# Substitutions in a minibinder against a UspA domain protein

The target was a bacterial UspA domain protein.

Target sequence: MFKNILVPSDLTDRSHKAMEIAAEMAHENQALLTVLHVIETVEEGSSDEFQAFYRQLGESAGIKMDALIAGHDLKGLVVSKQILYGKRVYEILNFALAHTVDLIIMSSHKLDPEKAAESWGTISFKVGVLSHCPVMLVK

Starting binder sequence: QVVDDDDVKYVFYIDKNDLKPSESNGGDKGVVFFEYKGYSVILFYPPNYKLSVVDDDDDRVELVLRKKR

All structures and binding effects described here were predicted by a model, and none was measured in an experiment.

## Round 1: Y10R, V41T, F44Y

In the starting binder, the first parent sequence, Y10 touched target M1 and F2, V41 touched M136 and V138, and F44 covered F125, G128, V129 and L137. The triple substitution ranked about level and was not kept. R10 lost target F2 and Y44 lost F125 and V129, while T41, similar in shape to valine, held both contacts. New contacts from binder F12 and F34 may have compensated.

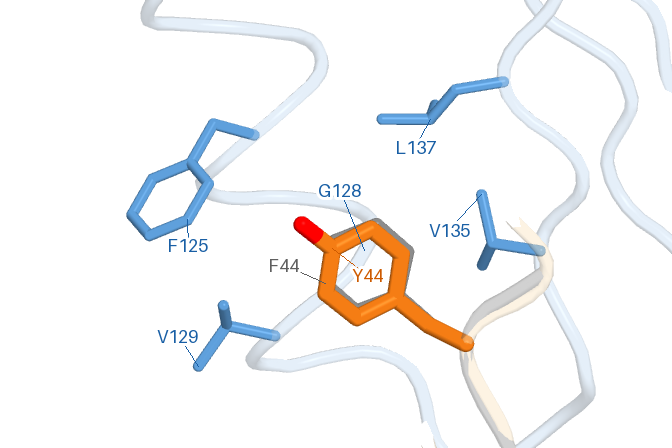
F44Y, with the old side chain gray, the new one orange, and target F125, G128, V129 and L137 blue. These views use one predicted model apiece and draw its polar contacts as dashes; some don't hold up in repeat predictions, and the text doesn't count them.

## Round 2: F34H

Binder F34, on strand 2, only grazed target M136. With histidine there, the design was predicted to bind more weakly. H34 made no lasting contact, but so small a loss hardly explains the result. The more polar ring may suit the binder's own packing less well.

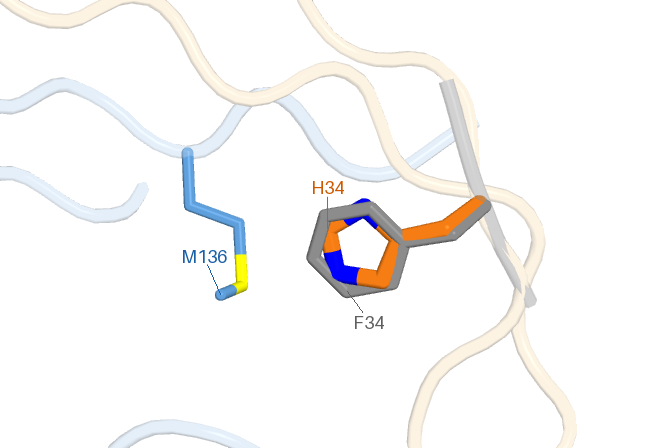
F34H beside target M136.

## Round 3: Y36E, V41A, L43F

Binder Y36 lay against target I21, M25 and M136, and on strand 3, V41 and L43 also met M136. The modelled interface deteriorated. Although F43 reached target F2, L103 and P134, E36 lost the tyrosine's contacts and A41 lost V138. Uncovering these hydrophobic residues probably outweighed any gain.

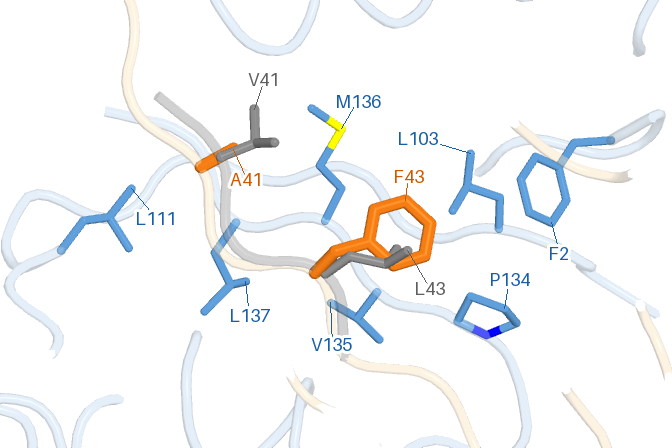
L43F and V41A with target F2, L103, P134 and M136.

## Round 4: Y39E

Binder Y39, on strand 3, touched target K17, I21 and V138 and hydrogen-bonded to E20. Glutamate was predicted to be harmless, though it was not adopted. E39 gave up E20, kept the other contacts and formed a salt bridge with target K17, apparently an even trade.

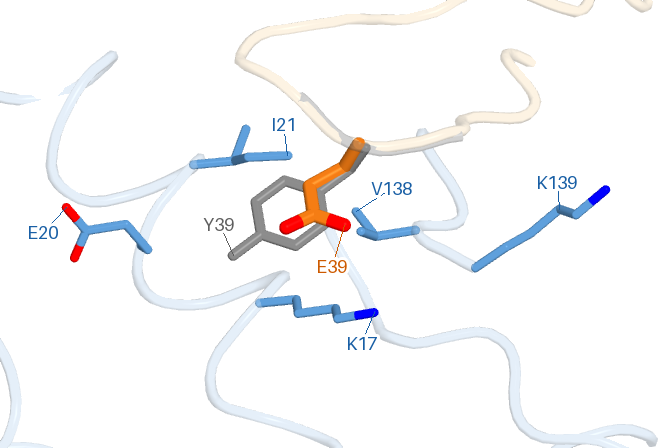
Y39E among target K17, E20, I21 and V138.

## Round 5: V41I, F44L, R69Q

Binder V41 sat on target M136 and V138, F44 covered the patch around G128, and the terminal R69 had no regular partner. Predicted binding was essentially unchanged, so the parent sequence stayed. I41 kept only target M136, and L44 kept G128, L137 and the backbone hydrogen bond to V135, suggesting that position 44 did not need a ring.

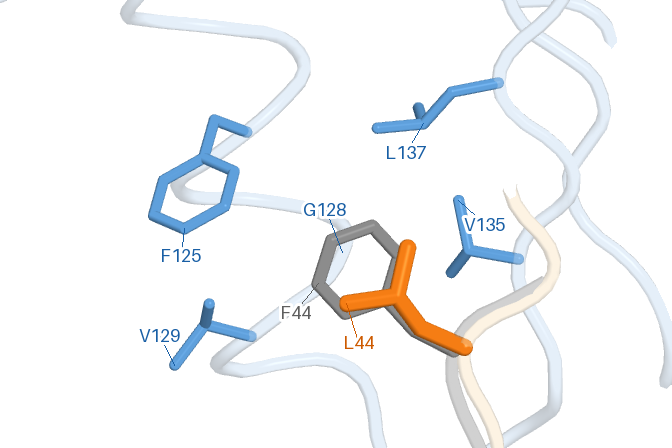
F44L with target F125, G128, V129, V135 and L137.

## Round 6: K29L, V41N, F44Q

The binder's loop residue K29 touched target V129 and hydrogen-bonded to the S131 backbone, while V41 and F44 lay along the target's M136 to V138 stretch. This variant ranked worse. L29 lost the hydrogen bond, N41 lost target V138, and the Q44 side chain touched only G128. Either the missing bond or a more polar strand 3 could have been responsible.

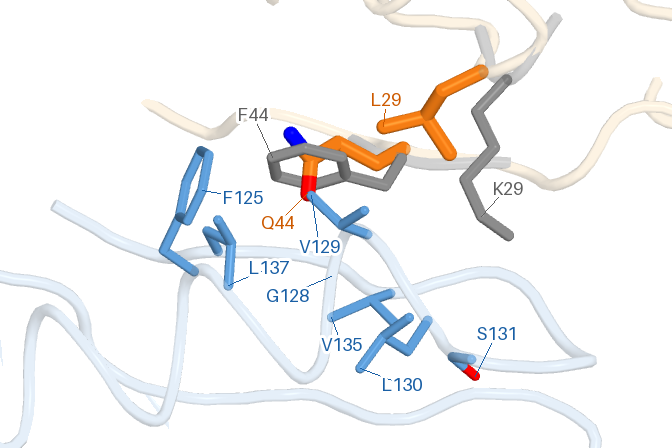
F44Q and K29L near target G128, V129, S131 and L137.

## Round 7: F34V, Y36M, P46F

Binder F34 skimmed target M136, Y36 rested on I21, M25 and M136, and P46 fitted against the loop of H132, C133 and P134. Predicted binding became far weaker. The model could not place the binder reliably, so no new contacts could be read and no single substitution could be blamed.

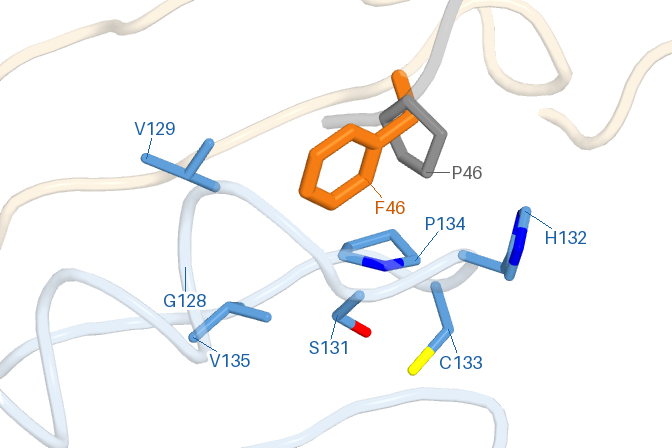
P46F with target H132, C133 and P134.

## Round 8: Y10V, I42F, P46K

Binder Y10 touched target M1 and F2, I42 paired backbone to backbone with L137, and P46 met H132 to P134. Together the substitutions were predicted to be harmful. F42 added contacts with target L111 and K139, but V10 kept only F2 and K46 only H132. A flexible lysine may follow that target loop less closely than a compact proline.

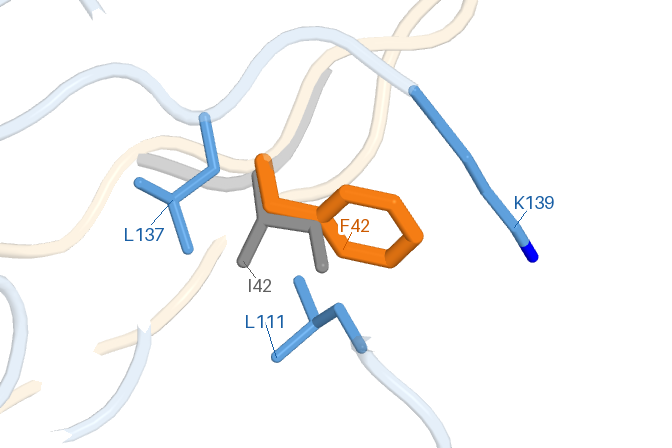
I42F with target L111, L137 and K139.

## Round 9: F44T

The ring of binder F44 spanned target F125, G128, V129 and L137. Threonine left the ranking about where it was and was not carried forward. T44 lost that packing, but hydrogen-bonded to the target's G128 backbone and stayed paired with V135. Backbone pairing seemed to matter more here than side-chain bulk.

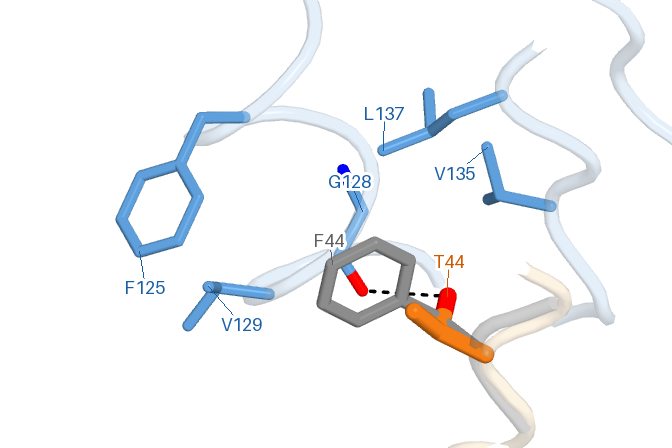
F44T beside target F125, G128, V129, V135 and L137.

## Round 10: K9L

Binder K9, on strand 1, made only a backbone hydrogen bond with target M1. The leucine variant was predicted to bind more tightly and became the parent sequence. L9 settled against target F2, plausibly a better partner for leucine than for charged lysine. Its neighbors also adjusted: binder Y10 and F12 reached target M25, and Y10 hydrogen-bonded to E28. In exchange, Y10 left target M1, F12 left F2 and Y36 left M25.

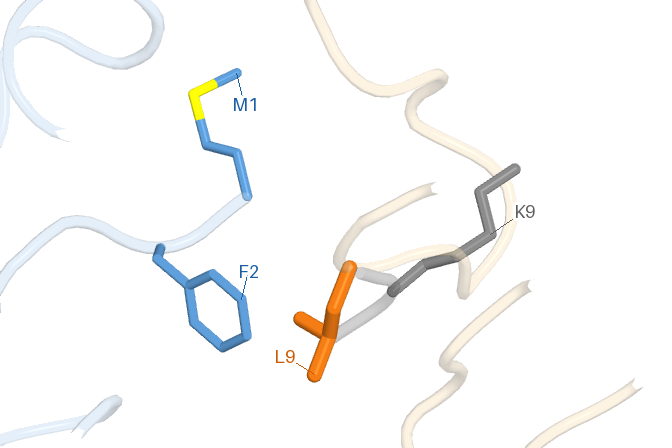
K9L next to target M1 and F2.

## Round 11: I42E, L43F, F44I

On binder strand 3, I42 paired with the backbone of target L137, L43 brushed P134 to M136, and F44 covered the G128 patch. The modelled interface improved, and all three substitutions joined K9L in the parent sequence. E42 formed a salt bridge with target K139, F43 pressed against P134 and M136, and I44 kept G128 and L137. The charge pair and fuller hydrophobic packing were likely contributors, though neither was tested alone.

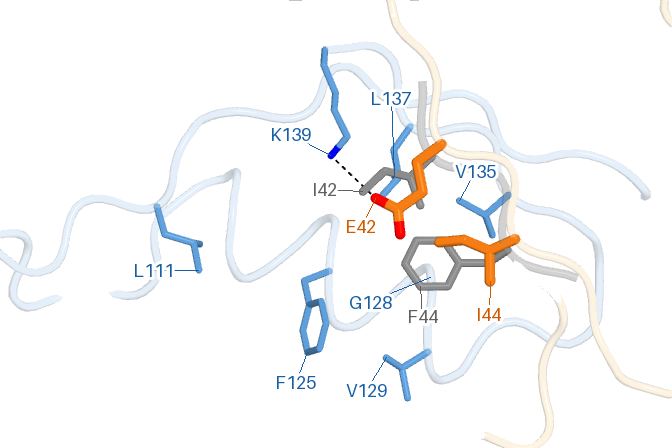
F44I and I42E with target G128, V135, L137 and K139.

## Round 12: V41T, E42A, F43L

Binder V41 touched target M136 and V138, E42 paired with K139, and F43 met P134 and M136. The design ranked about the same, and the parent sequence was retained. T41 kept its contacts, A42 lost the salt bridge and L43 lost target P134. Binder F33 newly reached target L111 and P113, which may have offset those losses.

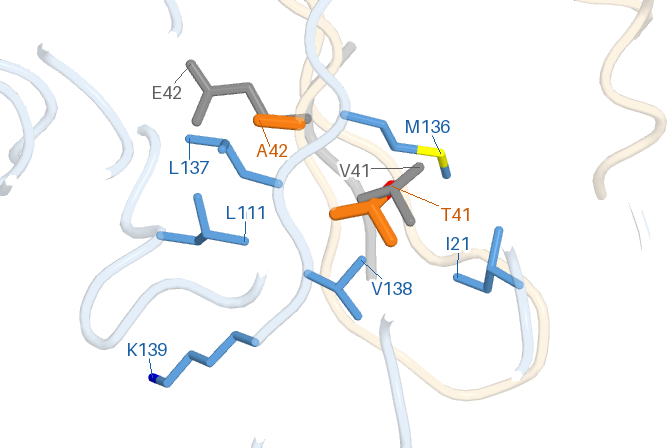
V41T and E42A with target M136, L137, V138 and K139.

## Round 13: F12H, Y36R, Y39F

Binder F12 and Y36 both touched target M136, Y36 also met I21, and Y39 hydrogen-bonded to E20. The combination ranked far worse. R36 formed salt bridges with target E24 and E28, but neither it nor H12 held M136, and F39 lacked the hydroxyl for E20. The new charge pairs apparently could not replace what was lost.

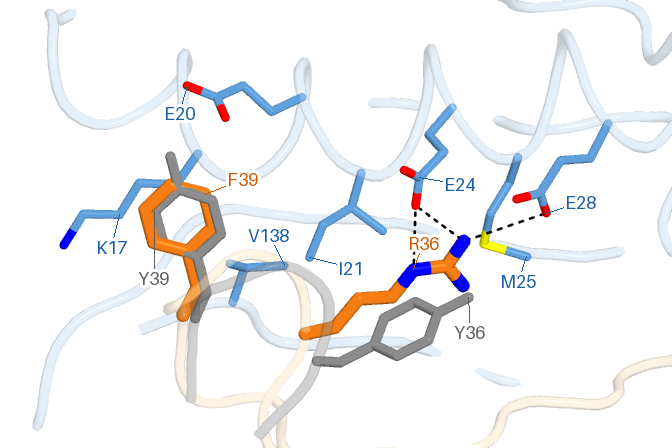
Y39F and Y36R with target E20, I21, E24, M25 and E28.

## Round 14: Y39R

Binder Y39 lay against both K17 and E20 of the target helix. Arginine was predicted to weaken binding. R39 made a salt bridge with target E20 but brought its positive charge close to K17. Repulsion was a plausible cause, consistent with glutamate being tolerated at this position.

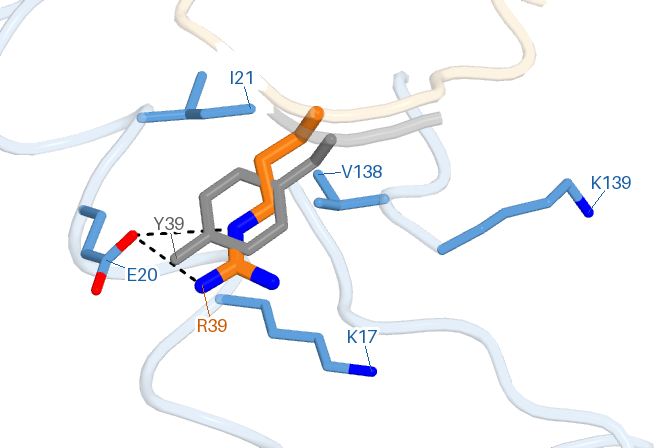
Y39R among target K17, E20, I21 and V138.

## Round 15: L9F, Y10M, Y39F

Binder L9 touched target M1 and F2, Y10 touched F2, M25 and N29, and Y10 and Y39 hydrogen-bonded to E28 and E20, respectively. The modelled interface deteriorated. F9 kept the leucine's contacts, but M10 reached only target M1 and F2, and F39 lost the bond to E20. A looser hold on the target helix was the likely cost.

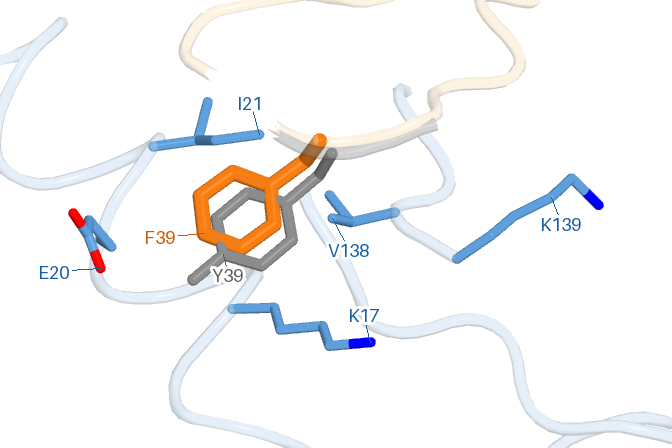
Y39F beside target K17, E20, I21 and V138.

## Round 16: I44L, P46L, L65M

Binder I44 touched target G128 and L137, P46 met H132 to P134, and L65, on strand 5, reached F2. This design was predicted to bind much more weakly. L44 preserved its contacts, whereas L46 lost target C133 and P134 and M65 lost F2. Since leucine at 44 had been tolerated in round 5, the other two substitutions were likelier causes.

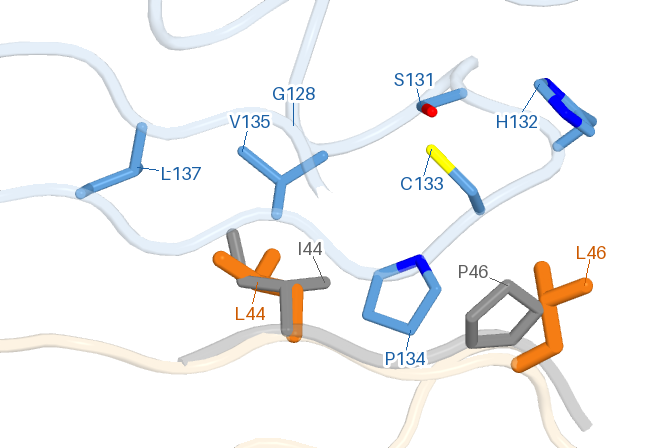
I44L and P46L with target G128, H132, C133, P134 and L137.

## Round 17: F34H, K37A, V41L

Binder F34 grazed target M136, the loop residue K37 formed salt bridges with E24 and E28, and V41 sat on M136 and V138. The set was predicted to be very harmful. The binder shifted, H34 and A37 made no lasting contacts, and Y10 lost its bond to target E28, though L41 kept both partners. F34H had been unfavorable alone, and losing the salt bridges probably added to that.

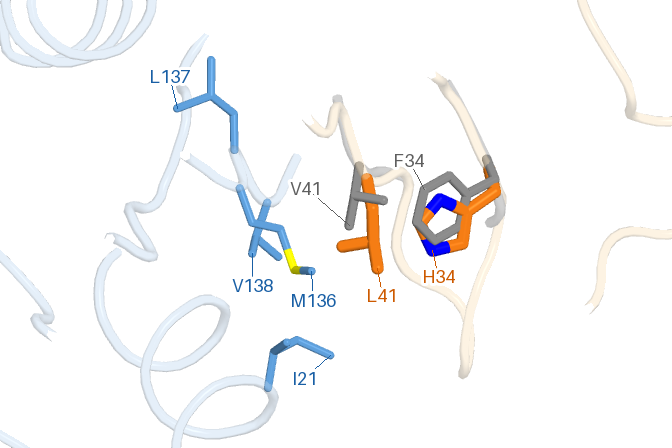
V41L and F34H with target I21, M136 and V138.

## Round 18: L9F, F12L, Y45E

Binder L9 lay against target M1 and F2, F12 against M136, and Y45 against P134. The variant ranked worse than the parent sequence. F9 and E45 came away from the target, L12 made only glancing contacts, and binder Y10 lost target M25, E28 and N29. Strand 1 may have been less well seated, and glutamate was probably a poor match for the nonpolar ring of target P134.

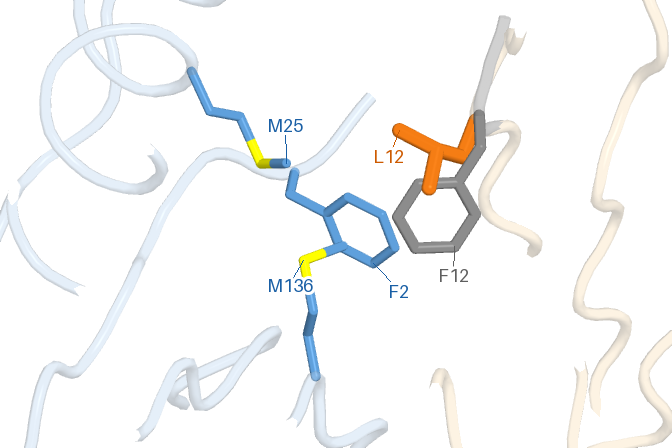
F12L near target F2, M25 and M136, with the old binder superimposed on the new pose.

## Round 19: K37R, Y39W, Y45E

Binder K37 paired with target E24 and E28, Y39 hydrogen-bonded to E20, and Y45 touched P134. The modelled interface deteriorated sharply. R37 paired with target E20 and E24 instead, W39 kept its packing without the hydrogen bond, and E45 lost P134. Binder L9 also lost its packing with target M1 and F2, and Y10 its bond to E28, so the disturbance appeared to extend to strand 1.

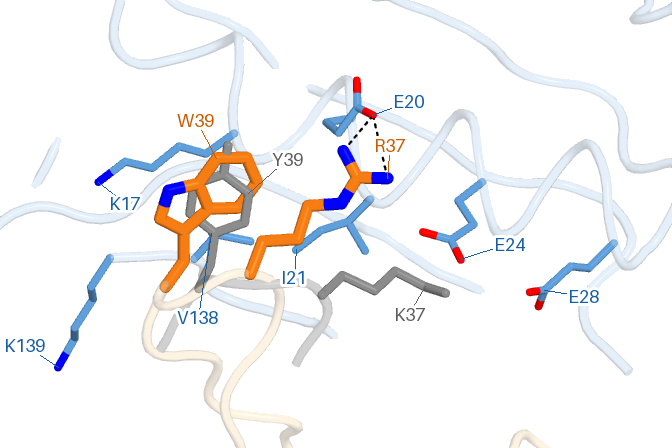
Y39W and K37R with target K17, E20, I21, E24 and E28.

## The design with K9L, I42E, L43F and F44I

The best design was the parent sequence established in round 11. It ranked far better than the start, and its interface was predicted with confidence.

Final binder sequence: QVVDDDDVLYVFYIDKNDLKPSESNGGDKGVVFFEYKGYSVEFIYPPNYKLSVVDDDDDRVELVLRKKR

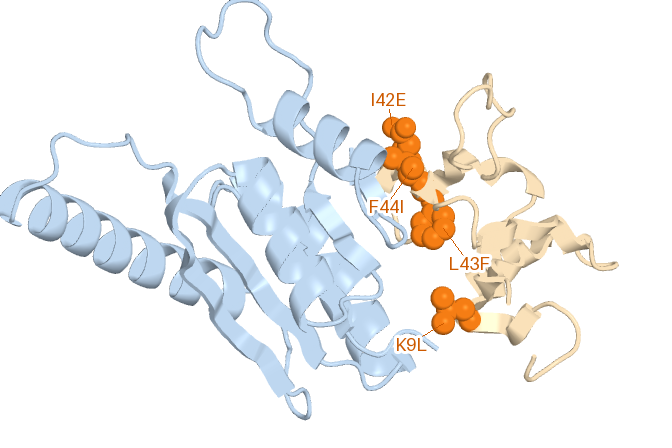
The final complex, with the target pale blue, the binder pale orange and side chains that differ from the start as orange spheres.

## What the predictions favored

The predictions favored a binder strand whose positions 40, 42 and 44 paired with the backbone of target K139, L137 and V135. Hydrophobic binder residues F12, Y36, V41 and F43 surrounded target M136, with F34 close by, and proline at 46 fitted the target's H132 to P134 loop. Position 44 accepted varied side chains, and 41 tolerated threonine or isoleucine in combinations. Glutamate at 42 complemented target K139 but did not appear essential.

Leucine at binder position 9, facing target F2, was the only substitution predicted to help on its own. Along the target helix, the preferred design used tyrosines at 10 and 39 to hydrogen-bond with E28 and E20, and lysine at 37 to pair with E24 and E28.

The clearest things to avoid in the binder were histidine at 34 and arginine at 39, each predicted to be harmful alone. Every design that replaced F12, Y36, K37, Y45 or P46 also ranked worse, although those substitutions always came with others, so their individual costs remained uncertain.